# Shaping a minibinder against a fungal Nudix hydrolase

The target was a Nudix hydrolase domain-containing protein from Aspergillaceae. Its site combined β-strands, which offered backbone hydrogen bonds, with a neighboring helix and a largely nonpolar loop.

Target sequence: MNEKRLYSRPQDLDSAKRWVIGAAIFQHPKSDNRSLLLLKRASHEDAFPDAWELPGGHVEETNETIAHTVTREVVEETSLIVAKIIGEIEPMTWESKTRSNGTTVELNADEHSAWLWVQEGQVEALYMTTEMKKVVQDAFLYAARAP

Starting 92-residue minibinder: DEEEDDEEFEELAEQLLEVLEEVAEENPEVEEIYERFAEAMEEYEENGGRLAPEDDPFAPTFSELAPFSGLIKAAGFKHPFVNVMAFLLLPQ

All structures and binding effects here were computed, not measured, and may be mistaken. Each mutant carried swaps in the binder and was compared with the baseline, the best design up to that point. Swaps were carried forward only where stated.

## 1. Glu8→His + Met85→Tyr

Binder Glu8 lay against target Glu76, while Met85, in the binder's terminal strand, touched target Ile86, Gly87, Ile89 and Tyr142. The mutant came out ahead in the prediction and became the baseline. His8 hydrogen-bonded to target Val75 and Ser79, and Tyr85 reached target Phe26 and Pro29. Relief of charge repulsion, aromatic packing or both may have helped.

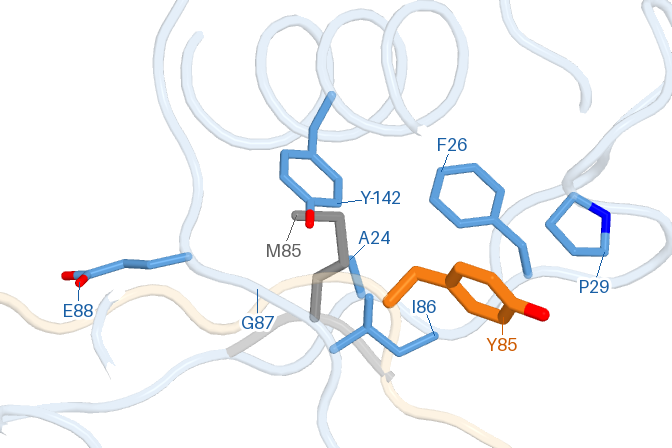
Met85→Tyr near target Phe26, Pro29 and Ile86, with the old side chain gray, the new one orange and target residues blue. Dashes in these pictures mark polar contacts in a single prediction; the text follows the consensus of the predictions, so the two can differ.

## 2. His8→Glu + Leu51→Ser + Phe81→Ile + Ala86→Leu

In the binder's loops, His8 bonded to target Val75 and Ser79, Leu51 touched target His68, and Phe81 met target Ile81. Strand residue Ala86 faced target Ile89 and Tyr142. The predicted loss was large. No reliable complex emerged, so contacts could not identify a cause.

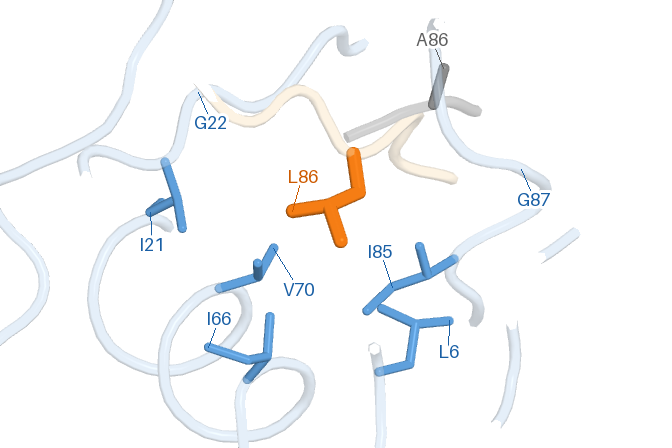
Ala86→Leu with target Ile21, Val70 and Ile85.

## 3. Leu88→Ile

Strand residue Leu88 paired with the backbone of target Gly22 and touched target Val135. Predicted binding was reduced. Isoleucine kept both contacts and added target Ile89, while binder Phe9 left target His68. The local contacts did not explain the setback.

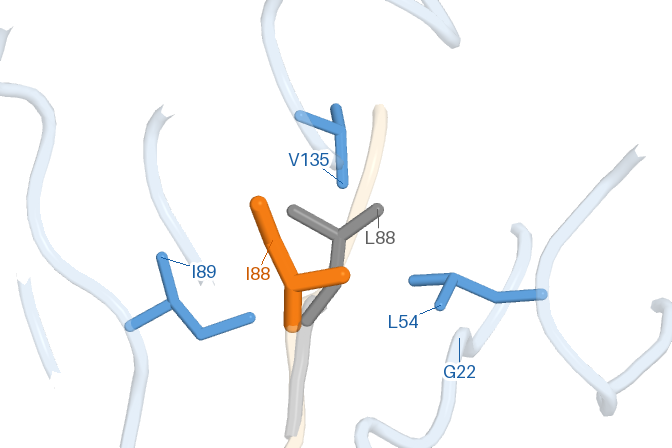
Leu88→Ile beside target Gly22, Ile89 and Val135.

## 4. Arg50→Ile + Leu51→Gln + Tyr85→Ile + Leu89→Phe

Loop residue Arg50 had no steady partner, and Leu51 touched target His68. In the strand, Tyr85 met target Phe26, Pro29 and Ile86, and Leu89 met target Trp19 and Ile66. This mutant fell far behind in the prediction. It could not be placed reliably on the target, leaving the reason open.

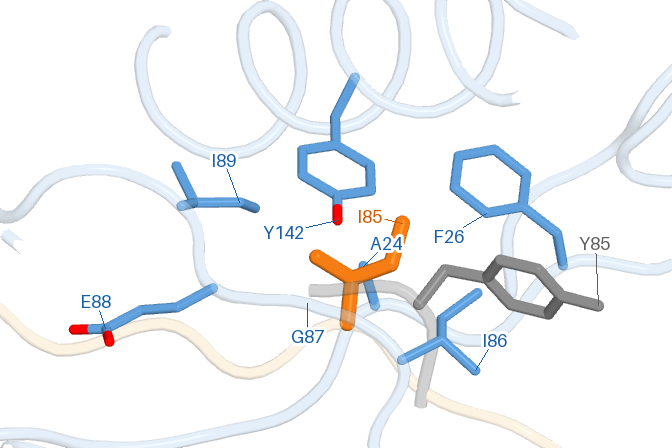
Tyr85→Ile with target Phe26, Ile86 and Tyr142.

## 5. Ala59→Leu

Ala59, in the binder's third helix, only grazed target Thr71 and Ala83. The modelled interaction got stronger, and the swap was kept. Leucine reached target Val82 and Ile85, probably filling nonpolar space that a methyl group could not. Binder Tyr44 also gained a hydrogen bond to target His68.

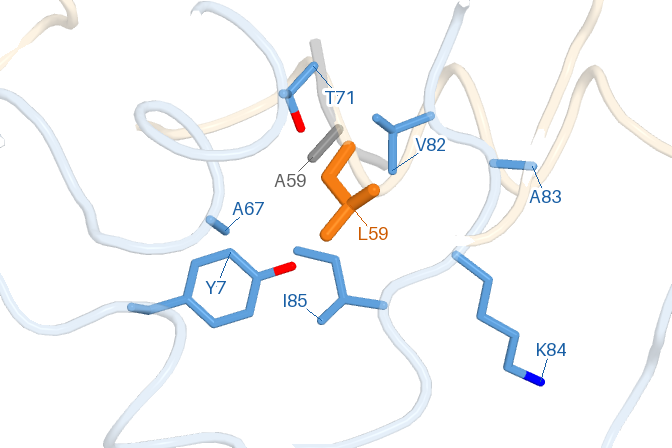
Ala59→Leu near target Thr71, Val82 and Ile85.

## 6. Asp56→Gly

Loop residue Asp56 rested against target Tyr7 and hydrogen-bonded to target Thr65. The swap was predicted to be deleterious. Glycine held neither partner, and the binder shifted on the target. Removing a polar anchor while loosening the loop was the likely cost.

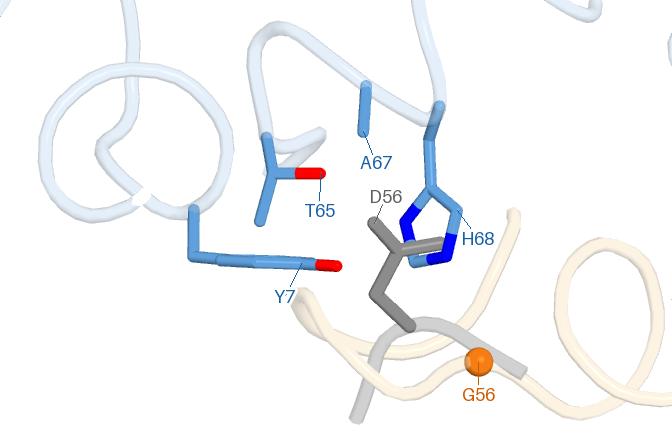
Asp56→Gly near target Tyr7 and Thr65.

## 7. Phe87→Val

Strand residue Phe87 sat among target Leu6, Ile66, Val70 and Ile85. The result was a predicted loss. Of those four, valine reached only Leu6 and Val70, and it gave up a backbone bond to target Ile89. Binder Tyr44 also left target His68. In this baseline, the ring may have helped seat the strand.

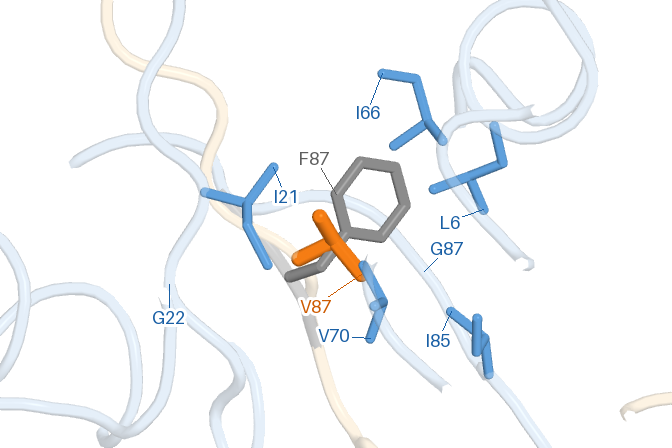
Phe87→Val among target Leu6, Ile66, Val70 and Ile85.

## 8. Val82→Ala

Binder Val82, in the loop before the strand, touched target Ile25 and Leu80. Predicted binding was essentially unchanged. Alanine lost the Ile25 contact but kept backbone bonds to target Ile81 and Ala83, suggesting that the main chain mattered more here.

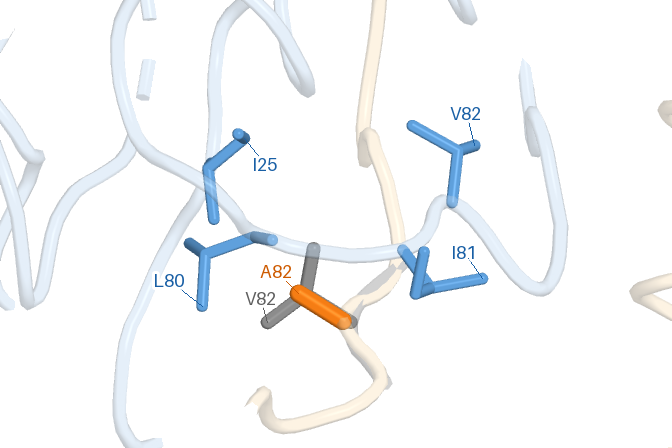
Val82→Ala beside target Ile25 and Leu80.

## 9. Phe62→Leu + Pro91→Ala

Phe62, in the third helix, covered target Thr71 and Ile81, while Pro91, near the strand's end, met target Lys17 and Trp19. The modelled interaction got weaker. Leu62 retained only Ile81, and Ala91 paired with target Arg18. Thinner helix packing was a plausible cause, though neither swap was tested alone.

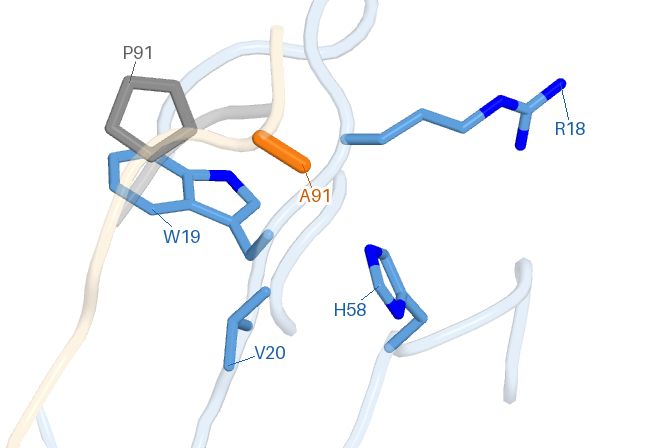
Pro91→Ala near target Arg18 and Trp19, with the old binder laid onto the new pose.

## 10. Arg50→Lys

Binder Arg50 by now formed a salt bridge with target Glu61. The swap was predicted to be neutral. Lysine lost the bridge and merely brushed target Asn63, so this ion pair probably contributed little.

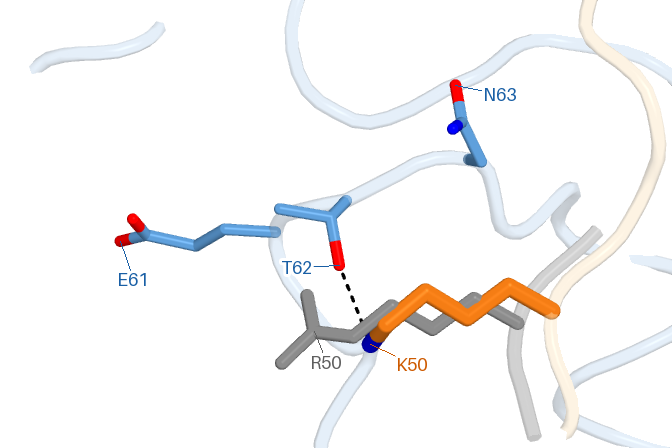
Arg50→Lys near target Glu61 and Asn63.

## 11. Asp1→Tyr + Asp55→Leu + Ala66→Gln + Phe87→His

Binder Asp1 had no lasting contact, loop residue Asp55 grazed target Arg9, and helix residue Ala66 grazed target Ala83. Phe87 occupied the cluster around target Val70. The mutant came out behind in the prediction. Tyr1 and Leu55 found no partners, Gln66 leaned on Ala83, and His87 moved to target Gly22, Ile89 and Val135. The more polar ring may have suited the nonpolar cluster poorly, but its effect was not isolated.

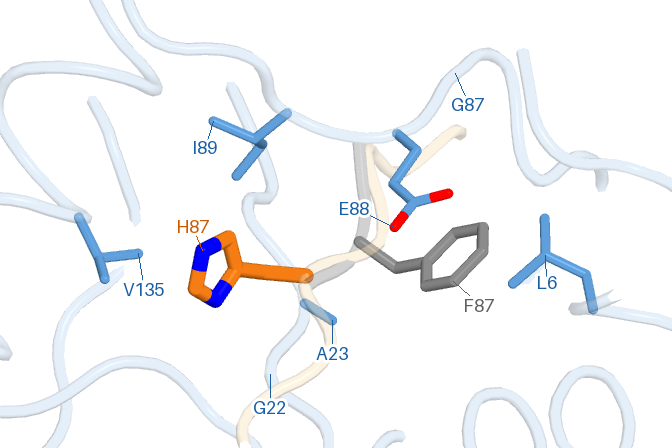
Phe87→His near target Gly22, Ile89 and Val135.

## 12. Phe9→Leu + Arg50→Pro + Glu54→His + Leu89→Phe

Phe9, in the first helix, spanned target His68, Arg72 and Val75. Arg50 paired with target Glu61, Glu54 skimmed target Arg9, and Leu89 touched target Leu13, Trp19 and Ile66. Predicted binding was reduced. Leu9 kept only Val75, Pro50 lost contact, His54 skimmed target Thr65, and Phe89 moved to target Val20. Lost helix coverage and a displaced strand could both have contributed.

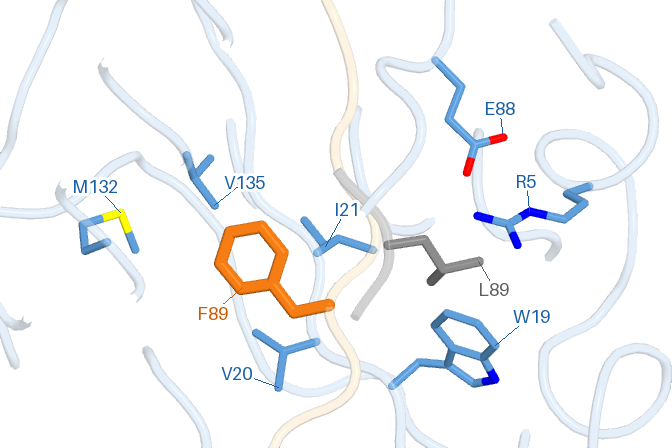
Leu89→Phe near target Trp19 and Val20.

## 13. Asp5→Tyr + Pro60→Arg + Tyr85→Leu + Leu89→Asn

Binder Asp5 and Pro60 made only glancing contacts, whereas Tyr85 lay against target Phe26 and Pro29, and Leu89 against target Leu13, Trp19 and Ile66. The modelled interaction got much weaker. Tyr5 and Arg60 stayed peripheral, Leu85 turned toward target Ile89 and Tyr142, and Asn89 paired with target Val20. The strand's backbone partners slipped by about one residue, perhaps because two anchoring side chains changed together.

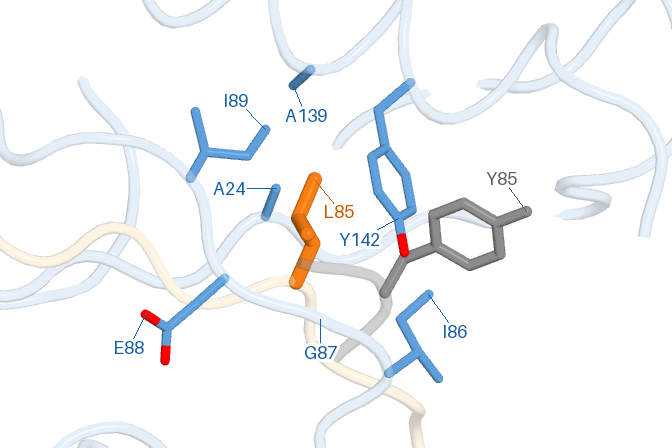
Tyr85→Leu near target Ala24, Ile89 and Tyr142.

## 14. Leu51→Gln + Phe77→Leu

These binder loop residues touched target His68 and Ile81, respectively. The pair of swaps was predicted to be strongly deleterious. Gln51 hydrogen-bonded to His68, but binder Tyr44 lost its hold there, and Leu77 scarcely reached Ile81. The new bond apparently could not repay those losses.

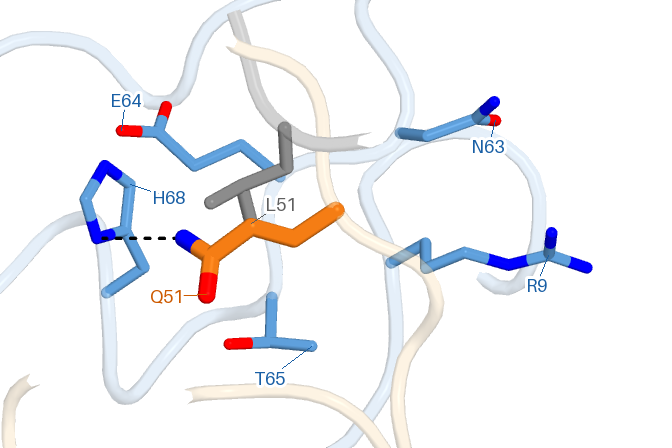
Leu51→Gln beside target Asn63 and His68.

## 15. Val82→Ala + Asn83→Asp + Leu88→Ile + Pro91→Ala

Binder Val82 touched target Ile25 and Leu80, and Asn83 made only faint contacts. Leu88 met target Gly22, Ile89 and Val135, and Pro91 met target Lys17 and Trp19. Predicted binding was improved, and all four swaps entered the baseline.

Ala82 kept its backbone bonds, Asp83 settled against target Ile86, and Ile88 added target Glu90. Ala91 formed backbone bonds with target Met92 and Trp94. Unlike proline, alanine has an amide hydrogen to donate, which may have extended the strand pairing. However, Ala91 and Ile88 had each appeared in a mutant that fell behind, so the gain could be assigned only to the combination.

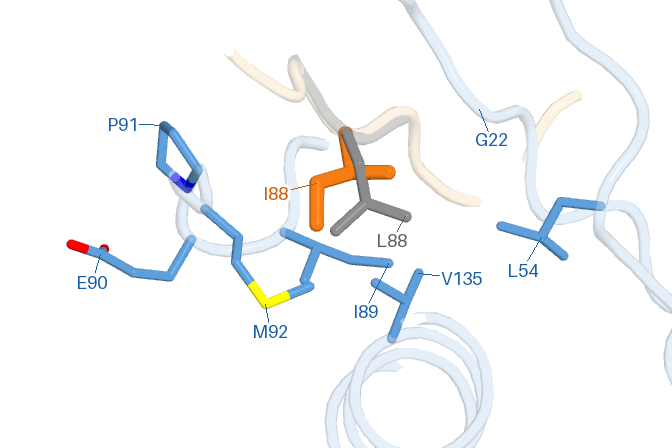
Leu88→Ile near target Gly22, Ile89, Glu90 and Val135.

## 16. Tyr44→Glu

Tyr44, in the second helix, both leaned on and hydrogen-bonded to target His68. A predicted loss followed. Glutamate made no stable contact, and binder Phe9 and Leu51 also left His68. The tyrosine ring probably helped organize this patch.

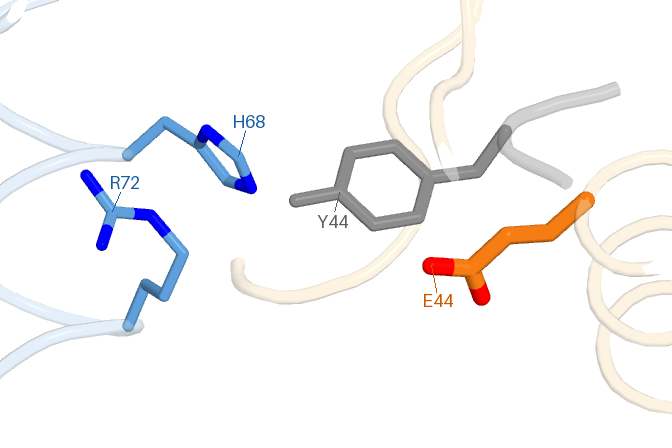
Tyr44→Glu near target His68 and Arg72.

## 17. Asp5→Ser + Leu90→Ser

Binder Asp5 had no steady partner, while strand residue Leu90 nestled among target Val20, Met92 and Trp94. The mutant came out behind in the prediction. Ser5 made only glancing contacts, and Ser90 kept just the backbone bond to Val20. Lost hydrophobic packing at position 90 seemed the likelier cause.

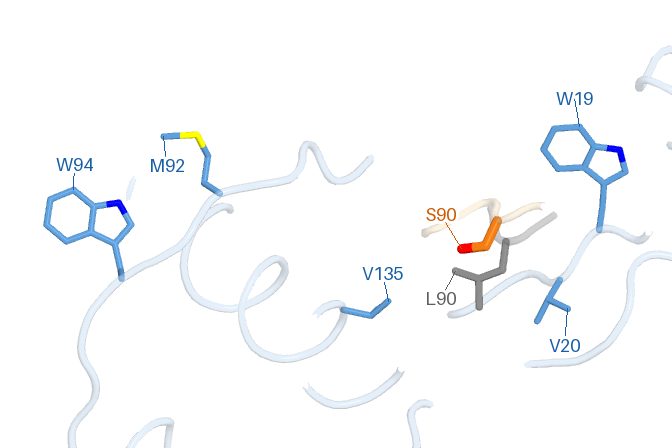
Leu90→Ser among target Val20, Met92 and Trp94.

## 18. Phe87→Val

In this baseline, binder Phe87 touched target Arg5 as well as the cluster around Val70. This time the swap was predicted to be neutral, and it was not kept. Valine contacted target Ile21 and Val70 and preserved backbone bonds to both target Gly87 and Ile89. The more extensively paired strand may have made the ring dispensable.

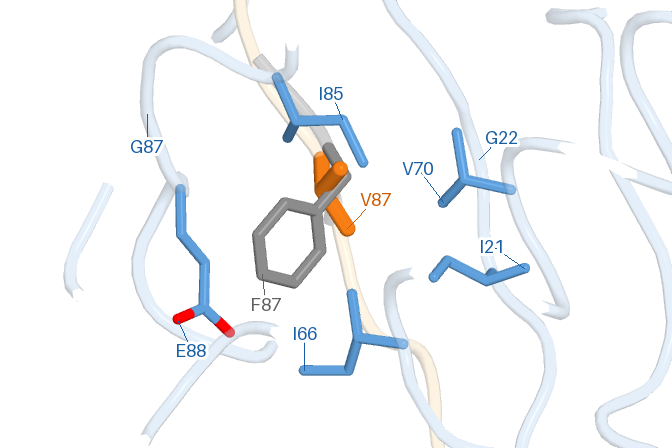
Phe87→Val near target Ile21, Val70 and Gly87.

## What the target favored

The best design was mutant 15, which carried Glu8→His + Ala59→Leu + Val82→Ala + Asn83→Asp + Met85→Tyr + Leu88→Ile + Pro91→Ala. It came out far ahead of the start in the prediction, with a confidently modelled interface.

Final sequence: DEEEDDEHFEELAEQLLEVLEEVAEENPEVEEIYERFAEAMEEYEENGGRLAPEDDPFLPTFSELAPFSGLIKAAGFKHPFADVYAFILLAQ

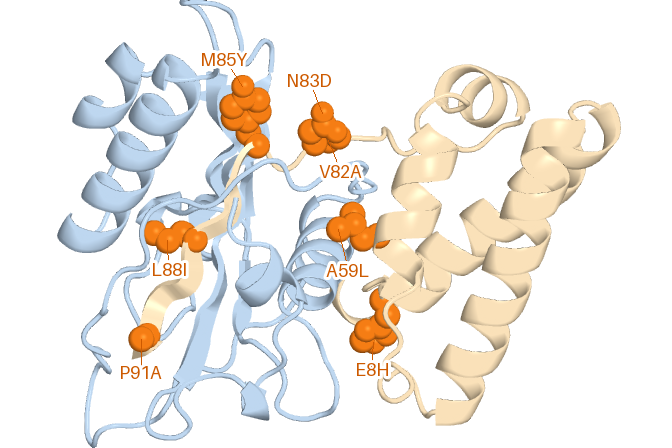
The final complex, with the target pale blue, the binder pale orange and side chains that differ from the start as orange spheres.

The predictions favored extended backbone pairing along binder positions 80 to 92. The preferred strand had tyrosine at 85, nonpolar side chains at 87 to 90 and, within the successful combination, alanine at 91. Position 82 could be small, as could 87 with valine once the pairing was extended. Outside the strand, the models favored leucine at 59 against target Val82 and Ile85, aspartate at 56 bonding to target Thr65, and tyrosine at 44 against target His68.

The swaps to avoid were those that stripped away these anchors. Evidence from combined swaps also argued against putting polar residues at 51, 87, 89 or 90, or shrinking the phenylalanines at 9, 62 and 77 that covered the target's helix and loop.